# Fitting a nanobody to a halobacterial output domain

How does a binder grip an acidic surface where exposed backbone lies beside oily side chains? Polar groups that give up water need new partners, and nonpolar groups need a close fit. The target is a Halobacterial output domain-containing protein from Halobacteria, possibly just one domain of it.

Target sequence: MVGGELQVSEGVVRAVARRTHRDETELPPLYDQIDPGALDSLINGMTDGEVSFAYAGCDITVGSDGSVHVGDRRTVGPGSVPASGD

Starting nanobody: QVQLVESGGGLVQPGGSLRLSCAASGSTFSITAVGWYRQAPGKQRELVAHILPNGVLVYADSVKGRFTISRDNAKNTVYLQMNSLKPEDTAVYYCNEVPPPYFPPDNTPDNPYASWGQGTQVTVSS

Co-folded model of the target and the binder:
Amino acid sequence: MVGGELQVSEGVVRAVARRTHRDETELPPLYDQIDPGALDSLINGMTDGEVSFAYAGCDITVGSDGSVHVGDRRTVGPGSVPASGD
Amino acid sequence: QVQLVESGGGLVQPGGSLRLSCAASGSTFSITAVGWYRQAPGKQRELVAHILPNGVLVYADSVKGRFTISRDNAKNTVYLQMNSLKPEDTAVYYCNEVPPPYFPPDNTPDNPYASWGQGTQVTVSS
Repeated sequence: MVGGELQVSEGVVRAVARRTHRDETELPPLYDQIDPGALDSLINGMTDGEVSFAYAGCDITVGSDGSVHVGDRRTVGPGSVPASGD
Repeated sequence: QVQLVESGGGLVQPGGSLRLSCAASGSTFSITAVGWYRQAPGKQRELVAHILPNGVLVYADSVKGRFTISRDNAKNTVYLQMNSLKPEDTAVYYCNEVPPPYFPPDNTPDNPYASWGQGTQVTVSS
């Protein structure tokens, strides 16, 4: 935690925990997929674009603005893309 | 040290597709960040897409949903499938490789540890 604000990597873990109704300690380590510090540095240095990866059975998309989207590895369910088409 | 050779560029009509390839020698792609930047005349080189170890994907907003990056570690080759091409995609496309621990920031091509290919021209015009 830097200056009392969450880093993107922490936000990913929390969002997945919330989506899957699991405690954060029950999730696989984020590091197995991407170094949390590397993810934070990549997003903090981006002016445009997005980063995506699979984590804990979910599809994760992180925007350059720090936004986190958690979706299913399949196309159906509550995590489907918005109706506006991206 | 690392030699990167791009191929697959060419002239295509708007709405068309191209597949770029980048083959490397002297590197192990499974542990590096590899991908593509592009540069149009008079503009700065900009990020298109990168693939990091363990399948982490990075895309510029302008190509999301149209371009797909993939990697074949056995062939030491990275691919860029470009669909729904637009005139604004016209540029020289450069393959790029960054060894650990030096992952590039997204849109800054000035990483001193990056290796670059010689580029392949993509032209989208009717």

All structures and outcomes here come from a model and are plausible but untested by experiment. Numbering is sequential along each chain, without an antibody scheme.

At the start, the binder's CDR2 loop pairs with a target strand at Glu50 and Ser52, while framework Lys64 forms a salt bridge with target Glu50. Every change is to the binder, and each variant is built on and compared with the incumbent, the best design so far.

## Variant 1

Q: Asn54 in CDR2 hydrogen-bonds to the backbone of target Asp32 and, through its own backbone, to Gln33. What does p.Asn54Arg do?

A: Computed binding goes up, and the change is kept. Arginine preserves both bonds and also packs against both residues. Its length and positive charge probably suit this acidic spot.

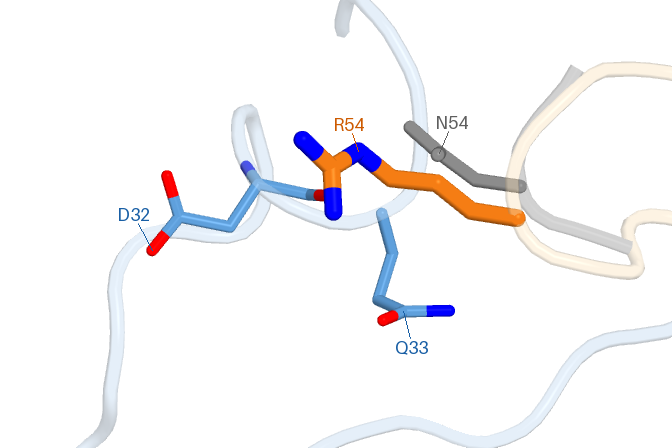
Close-up of p.Asn54Arg by target Asp32 and Gln33, with the old side chain gray, the new one orange and the target blue. Dashes in these pictures mark polar contacts in a single prediction; the text counts only contacts that most of the models share.

## Variant 2

Q: In CDR2, Gly55 grazes target Ser52 and Phe53, and Tyr59 pairs backbone to backbone with Glu50. How does p.Gly55Arg + p.Tyr59Pro fare?

A: It is a far poorer predicted binder, with no reliable pose. Proline lacks the amide hydrogen used in strand pairing, and arginine may crowd the space glycine leaves. Either could be responsible.

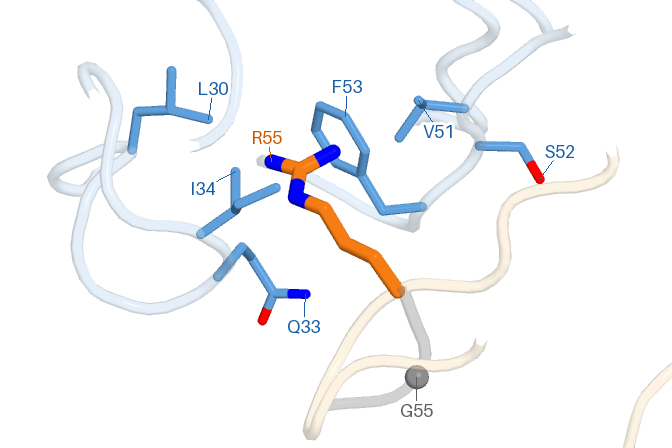
Overlay of p.Gly55Arg near target Ser52 and Phe53.

## Variant 3

Q: Thr28 in CDR1 has no steady target contact, while Pro104 in CDR3 rests on target Ala38. What follows from p.Thr28Ile + p.Pro104Thr?

A: The modelled interaction gets stronger, and both changes carry forward. Ile28 makes no lasting contact and Thr104 only brushes Gly45, but binder Phe103 and Pro105 now pack on target Leu42. Arg54 trades its packing on Asp32 for a hydrogen bond to the Gln33 backbone. Removing proline may let CDR3 settle, though neither change is tested alone.

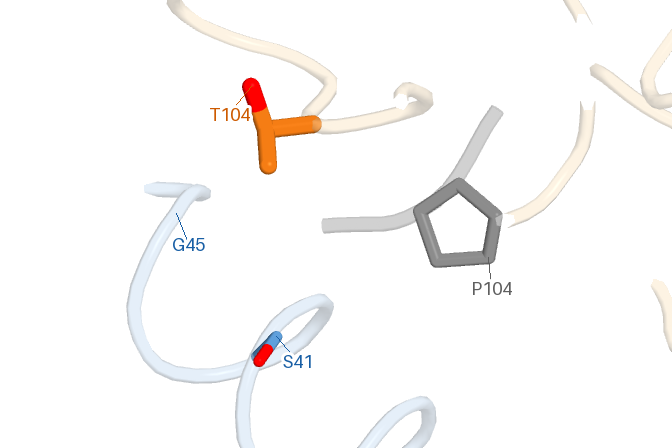
Overlay of p.Pro104Thr near target Ser41 and Gly45.

## Variant 4

Q: Leu57 in CDR2 shares a backbone hydrogen bond with target Ser52, and Thr104 brushes Gly45. What is the effect of p.Leu57Pro + p.Thr104Ser?

A: Computed binding drops steeply, and the model cannot place the binder with confidence. Proline plausibly disrupts the strand pairing, but serine's share is unknown.

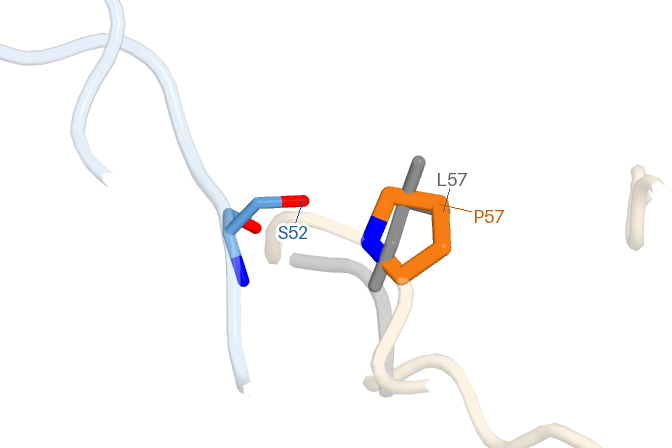
Overlay of p.Leu57Pro beside target Ser52.

## Variant 5

Q: Val34 in the binder's CDR1 makes no steady contact with the target. How does p.Val34Met compare?

A: It is greatly inferior by the score and has no dependable pose. Contacts do not explain this. The longer methionine may disturb the nanobody's own packing.

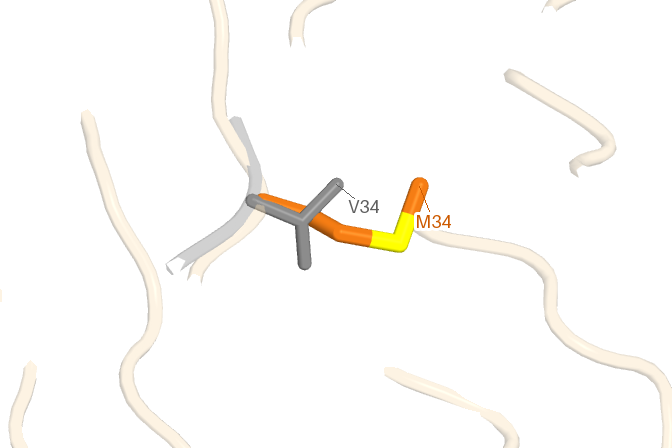
Overlay of p.Val34Met, with no target residue close enough to draw.

## Variant 6

Q: Thr104 sits lightly against target Gly45. What happens with p.Thr104Arg?

A: Predicted binding is about level, so the incumbent stays. Arg104 finds no steady partner, and binder Asp106 loses its backbone bond and packing with Gly45. The contacts do not show why these losses cost so little.

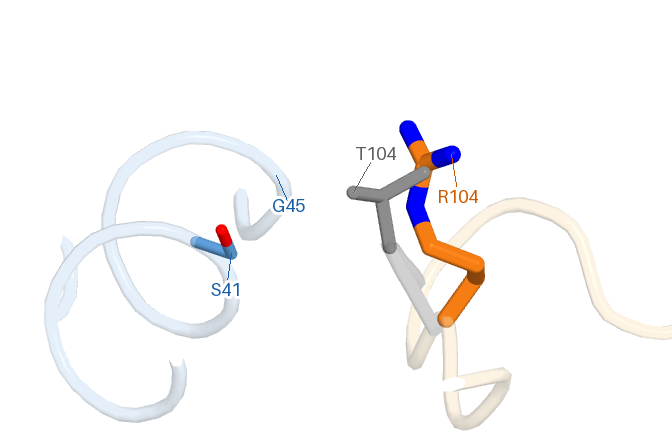
Close-up of p.Thr104Arg near target Ser41 and Gly45.

## Variant 7

Q: Pro100 in CDR3 has no lasting target contact. What comes of p.Pro100Val?

A: The change is predicted to boost binding and joins the incumbent. The pose shifts, and Val100 just reaches target Ala38. That touch seems too light to explain the gain, so a less constrained loop may be what helps.

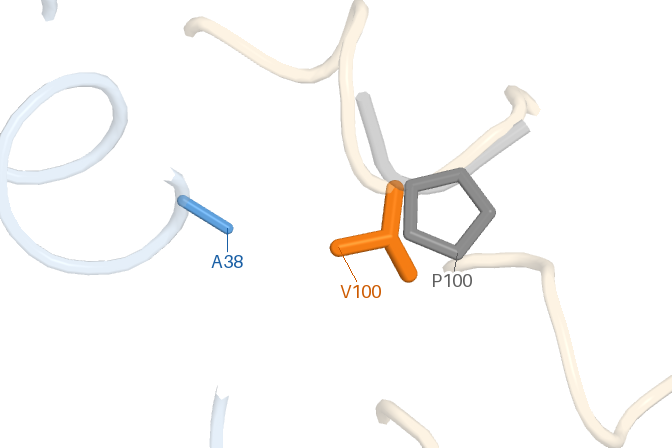
Overlay of p.Pro100Val near target Ala38.

## Variant 8

Q: Thr108 in CDR3 also lacks a steady partner on the target. How does p.Thr108Gly fare?

A: Computed binding hardly moves, and the change is not adopted. Glycine makes no stable contact either, suggesting that this side chain contributes little.

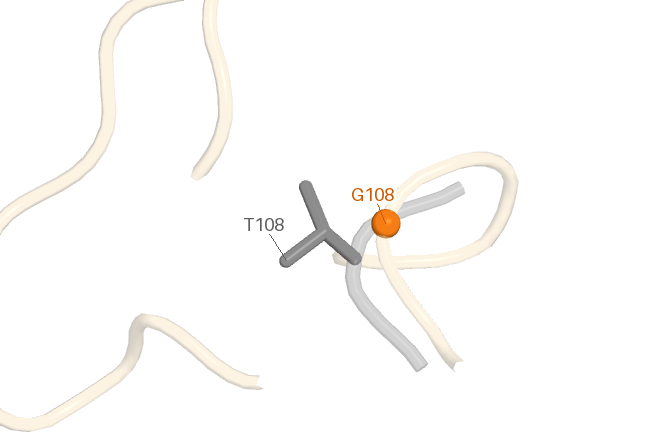
Close-up of p.Thr108Gly, with no target residue close enough to draw.

## Variant 9

Q: Val58 in CDR2 packs on target Val51, and Phe103 in CDR3 on Leu42. What does p.Val58Asn + p.Phe103Leu do?

A: The modelled interaction gets much weaker, with no trustworthy pose. Asparagine brings a polar group to an oily contact, and leucine offers less surface than phenylalanine. Both could hurt, and their effects are not separated.

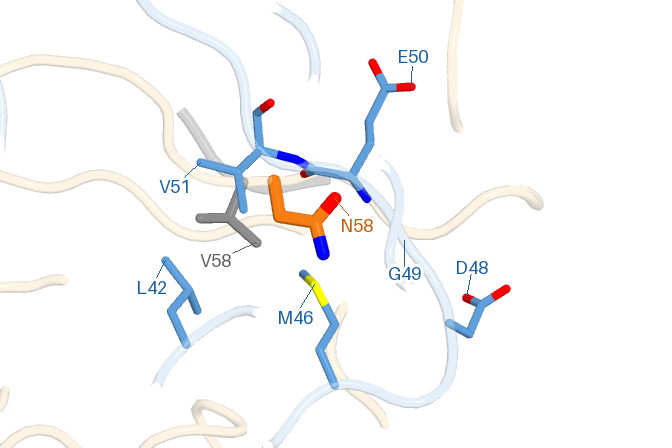
Overlay of p.Val58Asn near target Val51, Leu42 and Met46.

## Variant 10

Q: The incumbent now carries Val100, and its Val34 still has no steady target contact. How does p.Val34Met fare in this setting?

A: Again it is a much poorer predicted binder. Met34 gains no contact, the pose moves, and packing is lost between binder Arg54 and target Gln33 and between binder Asp106 and target Thr47. Valine probably supports the binding loops indirectly.

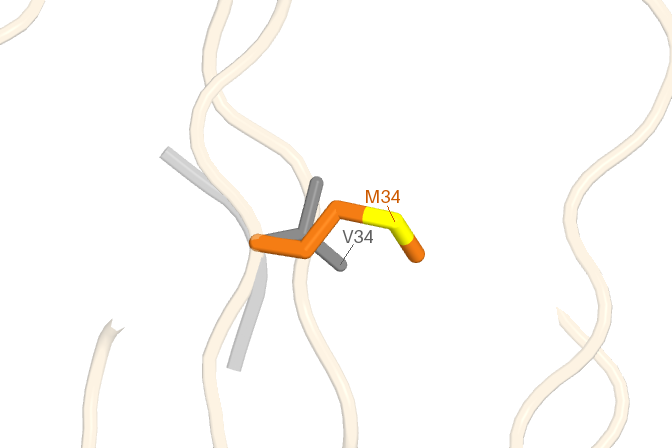
Overlay of p.Val34Met, with no target residue within drawing range.

## Variant 11

Q: Val56 in CDR2 nestles against target Ile34 and Phe53, and Tyr59 bonds to the Glu50 backbone. What follows from p.Val56Pro + p.Tyr59Ile?

A: Computed binding falls sharply, and no convincing pose emerges. Isoleucine can in principle keep a backbone bond, so strand distortion by proline is a reasonable suspect. Losing the tyrosine ring may also matter.

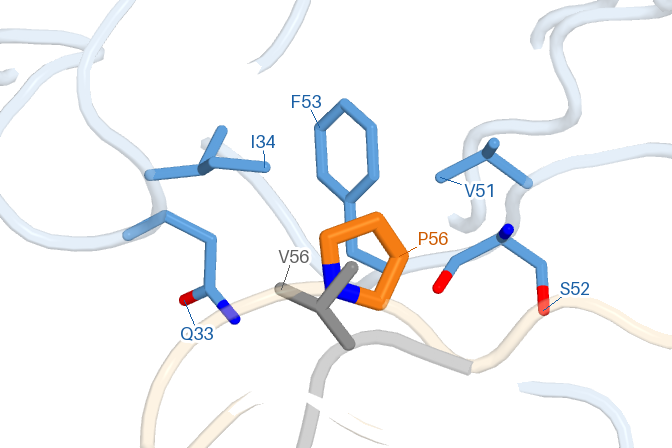
Overlay of p.Val56Pro near target Ile34 and Phe53.

## Variant 12

Q: Arg54 hydrogen-bonds to target Asp32 and Gln33 and packs on Gln33, while Pro105 lies against Leu42 and Met46. What is the effect of p.Arg54Asn + p.Pro105Gly?

A: The pair is predicted to diminish binding severely, leaving the pose uncertain. Asparagine undoes the earlier gain at 54, and glycine removes a rigid, nonpolar ring. Since the starting design docks with Asn54, the change at 105 probably contributes.

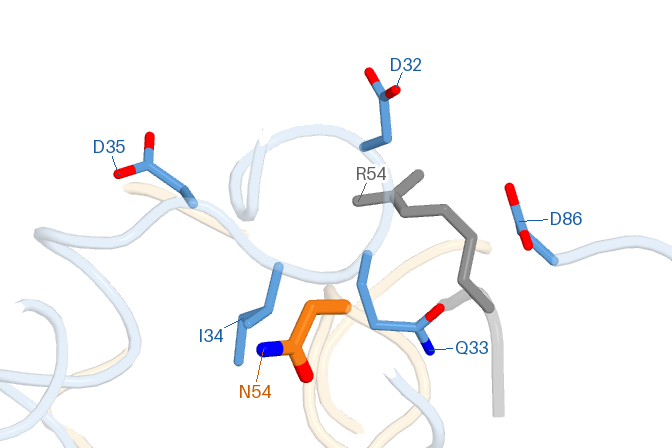
Overlay of p.Arg54Asn near target Asp32, Gln33 and Asp35.

## Variant 13

Q: Leu57 pairs with target Ser52 through its backbone. How does p.Leu57His compare?

A: It is far inferior by the score, and the model settles on no firm pose. Histidine could make the same backbone bond, so the side chain evidently matters. A polar ring may fit poorly near the target's nonpolar residues.

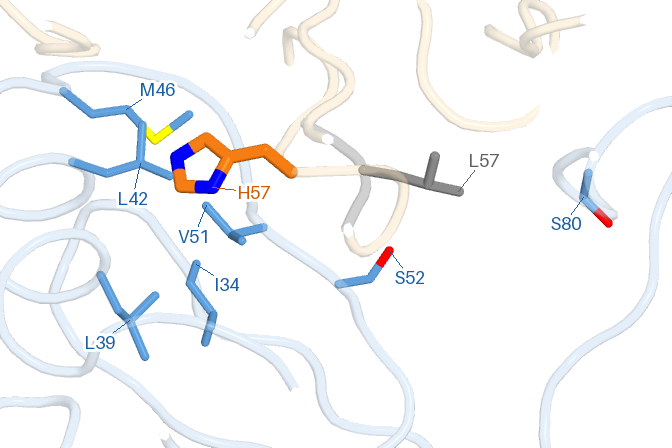
Overlay of p.Leu57His near target Leu39, Leu42, Val51 and Ser52.

## Variant 14

Q: Ser30 in CDR1 has no steady contact. Asp106 in CDR3 packs along target Gly45, Met46 and Thr47, hydrogen-bonding to the Gly45 backbone and to both backbone and side chain of Thr47. What happens with p.Ser30Ile + p.Asp106Arg?

A: Computed binding goes down, and the incumbent stands. The pose shifts, Ile30 finds no partner, and Arg106 only skims Gly45 and Thr47. Arginine's side chain cannot accept hydrogen bonds as aspartate's does, which likely explains the loss, though Ile30 may play a part.

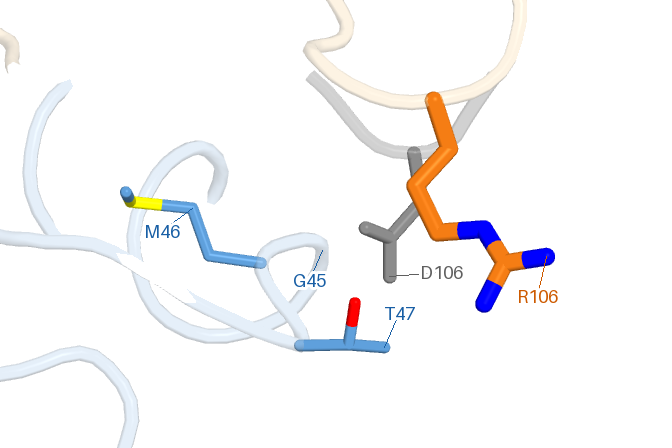
Close-up of p.Asp106Arg beside target Gly45, Met46 and Thr47.

## Variant 15

Q: The ring of Phe103 lies on target Leu42. What comes of p.Phe103Val?

A: The modelled interaction weakens greatly. Val103 holds no steady contact, the pose changes, and binder Asp106 loses its backbone bond and packing with Gly45. Binder Asp61 moves away from the like-charged Glu50, without making up the loss. Valine seems too short to anchor CDR3 on Leu42.

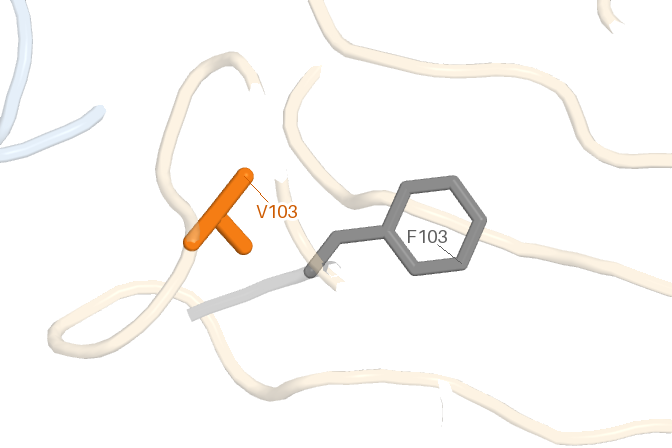
Overlay of p.Phe103Val, with no target residue close enough to draw.

## Variant 16

Q: Ser30 has no lasting target contact, and Leu57 bonds to the Ser52 backbone. What does p.Ser30Thr + p.Leu57Glu do?

A: Predicted binding is much lower, with no credible pose. Glutamate adds negative charge against an acidic target and, like histidine, replaces a nonpolar side chain. It is the likelier cause, although the two changes are not separated.

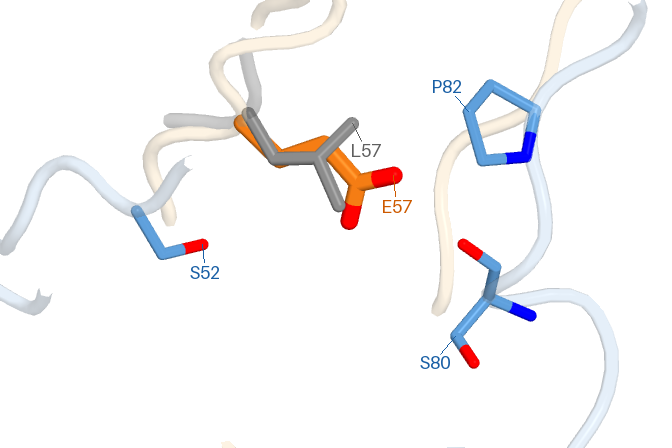
Overlay of p.Leu57Glu near target Ser52, Ser80 and Pro82.

## What this target wants

The best design overall is variant 7, carrying p.Thr28Ile + p.Asn54Arg + p.Pro100Val + p.Pro104Thr. It is a far better predicted binder than the start, and its interface is modelled with confidence.

Final nanobody: QVQLVESGGGLVQPGGSLRLSCAASGSIFSITAVGWYRQAPGKQRELVAHILPRGVLVYADSVKGRFTISRDNAKNTVYLQMNSLKPEDTAVYYCNEVPVPYFTPDNTPDNPYASWGQGTQVTVSS

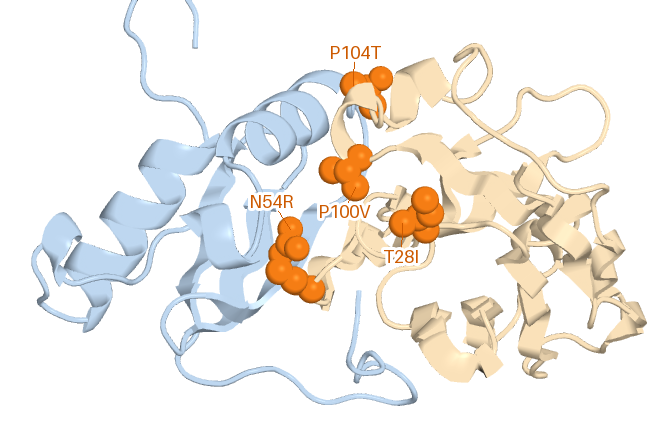
The final complex, with the target pale blue, the binder pale orange and the side chains that differ from the start as orange spheres.

The predictions favor two gripping regions. In CDR2, the backbone at 57 and 59 pairs with target Ser52 and Glu50, and leucine is preferred at 57. Nonpolar Val56 and Val58 cover target Ile34, Phe53 and Val51, while the long Arg54 reaches Asp32 and Gln33. Framework Lys64 adds its salt bridge to Glu50, though it is never varied.

In CDR3, the predictions favor a large aromatic at 103 and proline at 105 against target Leu42 and Met46, followed by a short hydrogen-bond acceptor, Asp106, at Thr47. Valine is preferred to proline at 100, and positions 104 and 108 show some tolerance.

The model argues against methionine at binder position 34, a small side chain at 103 and a polar one at 57. On the evidence of paired changes only, it also disfavors proline in the CDR2 strand and a charge reversal at 106.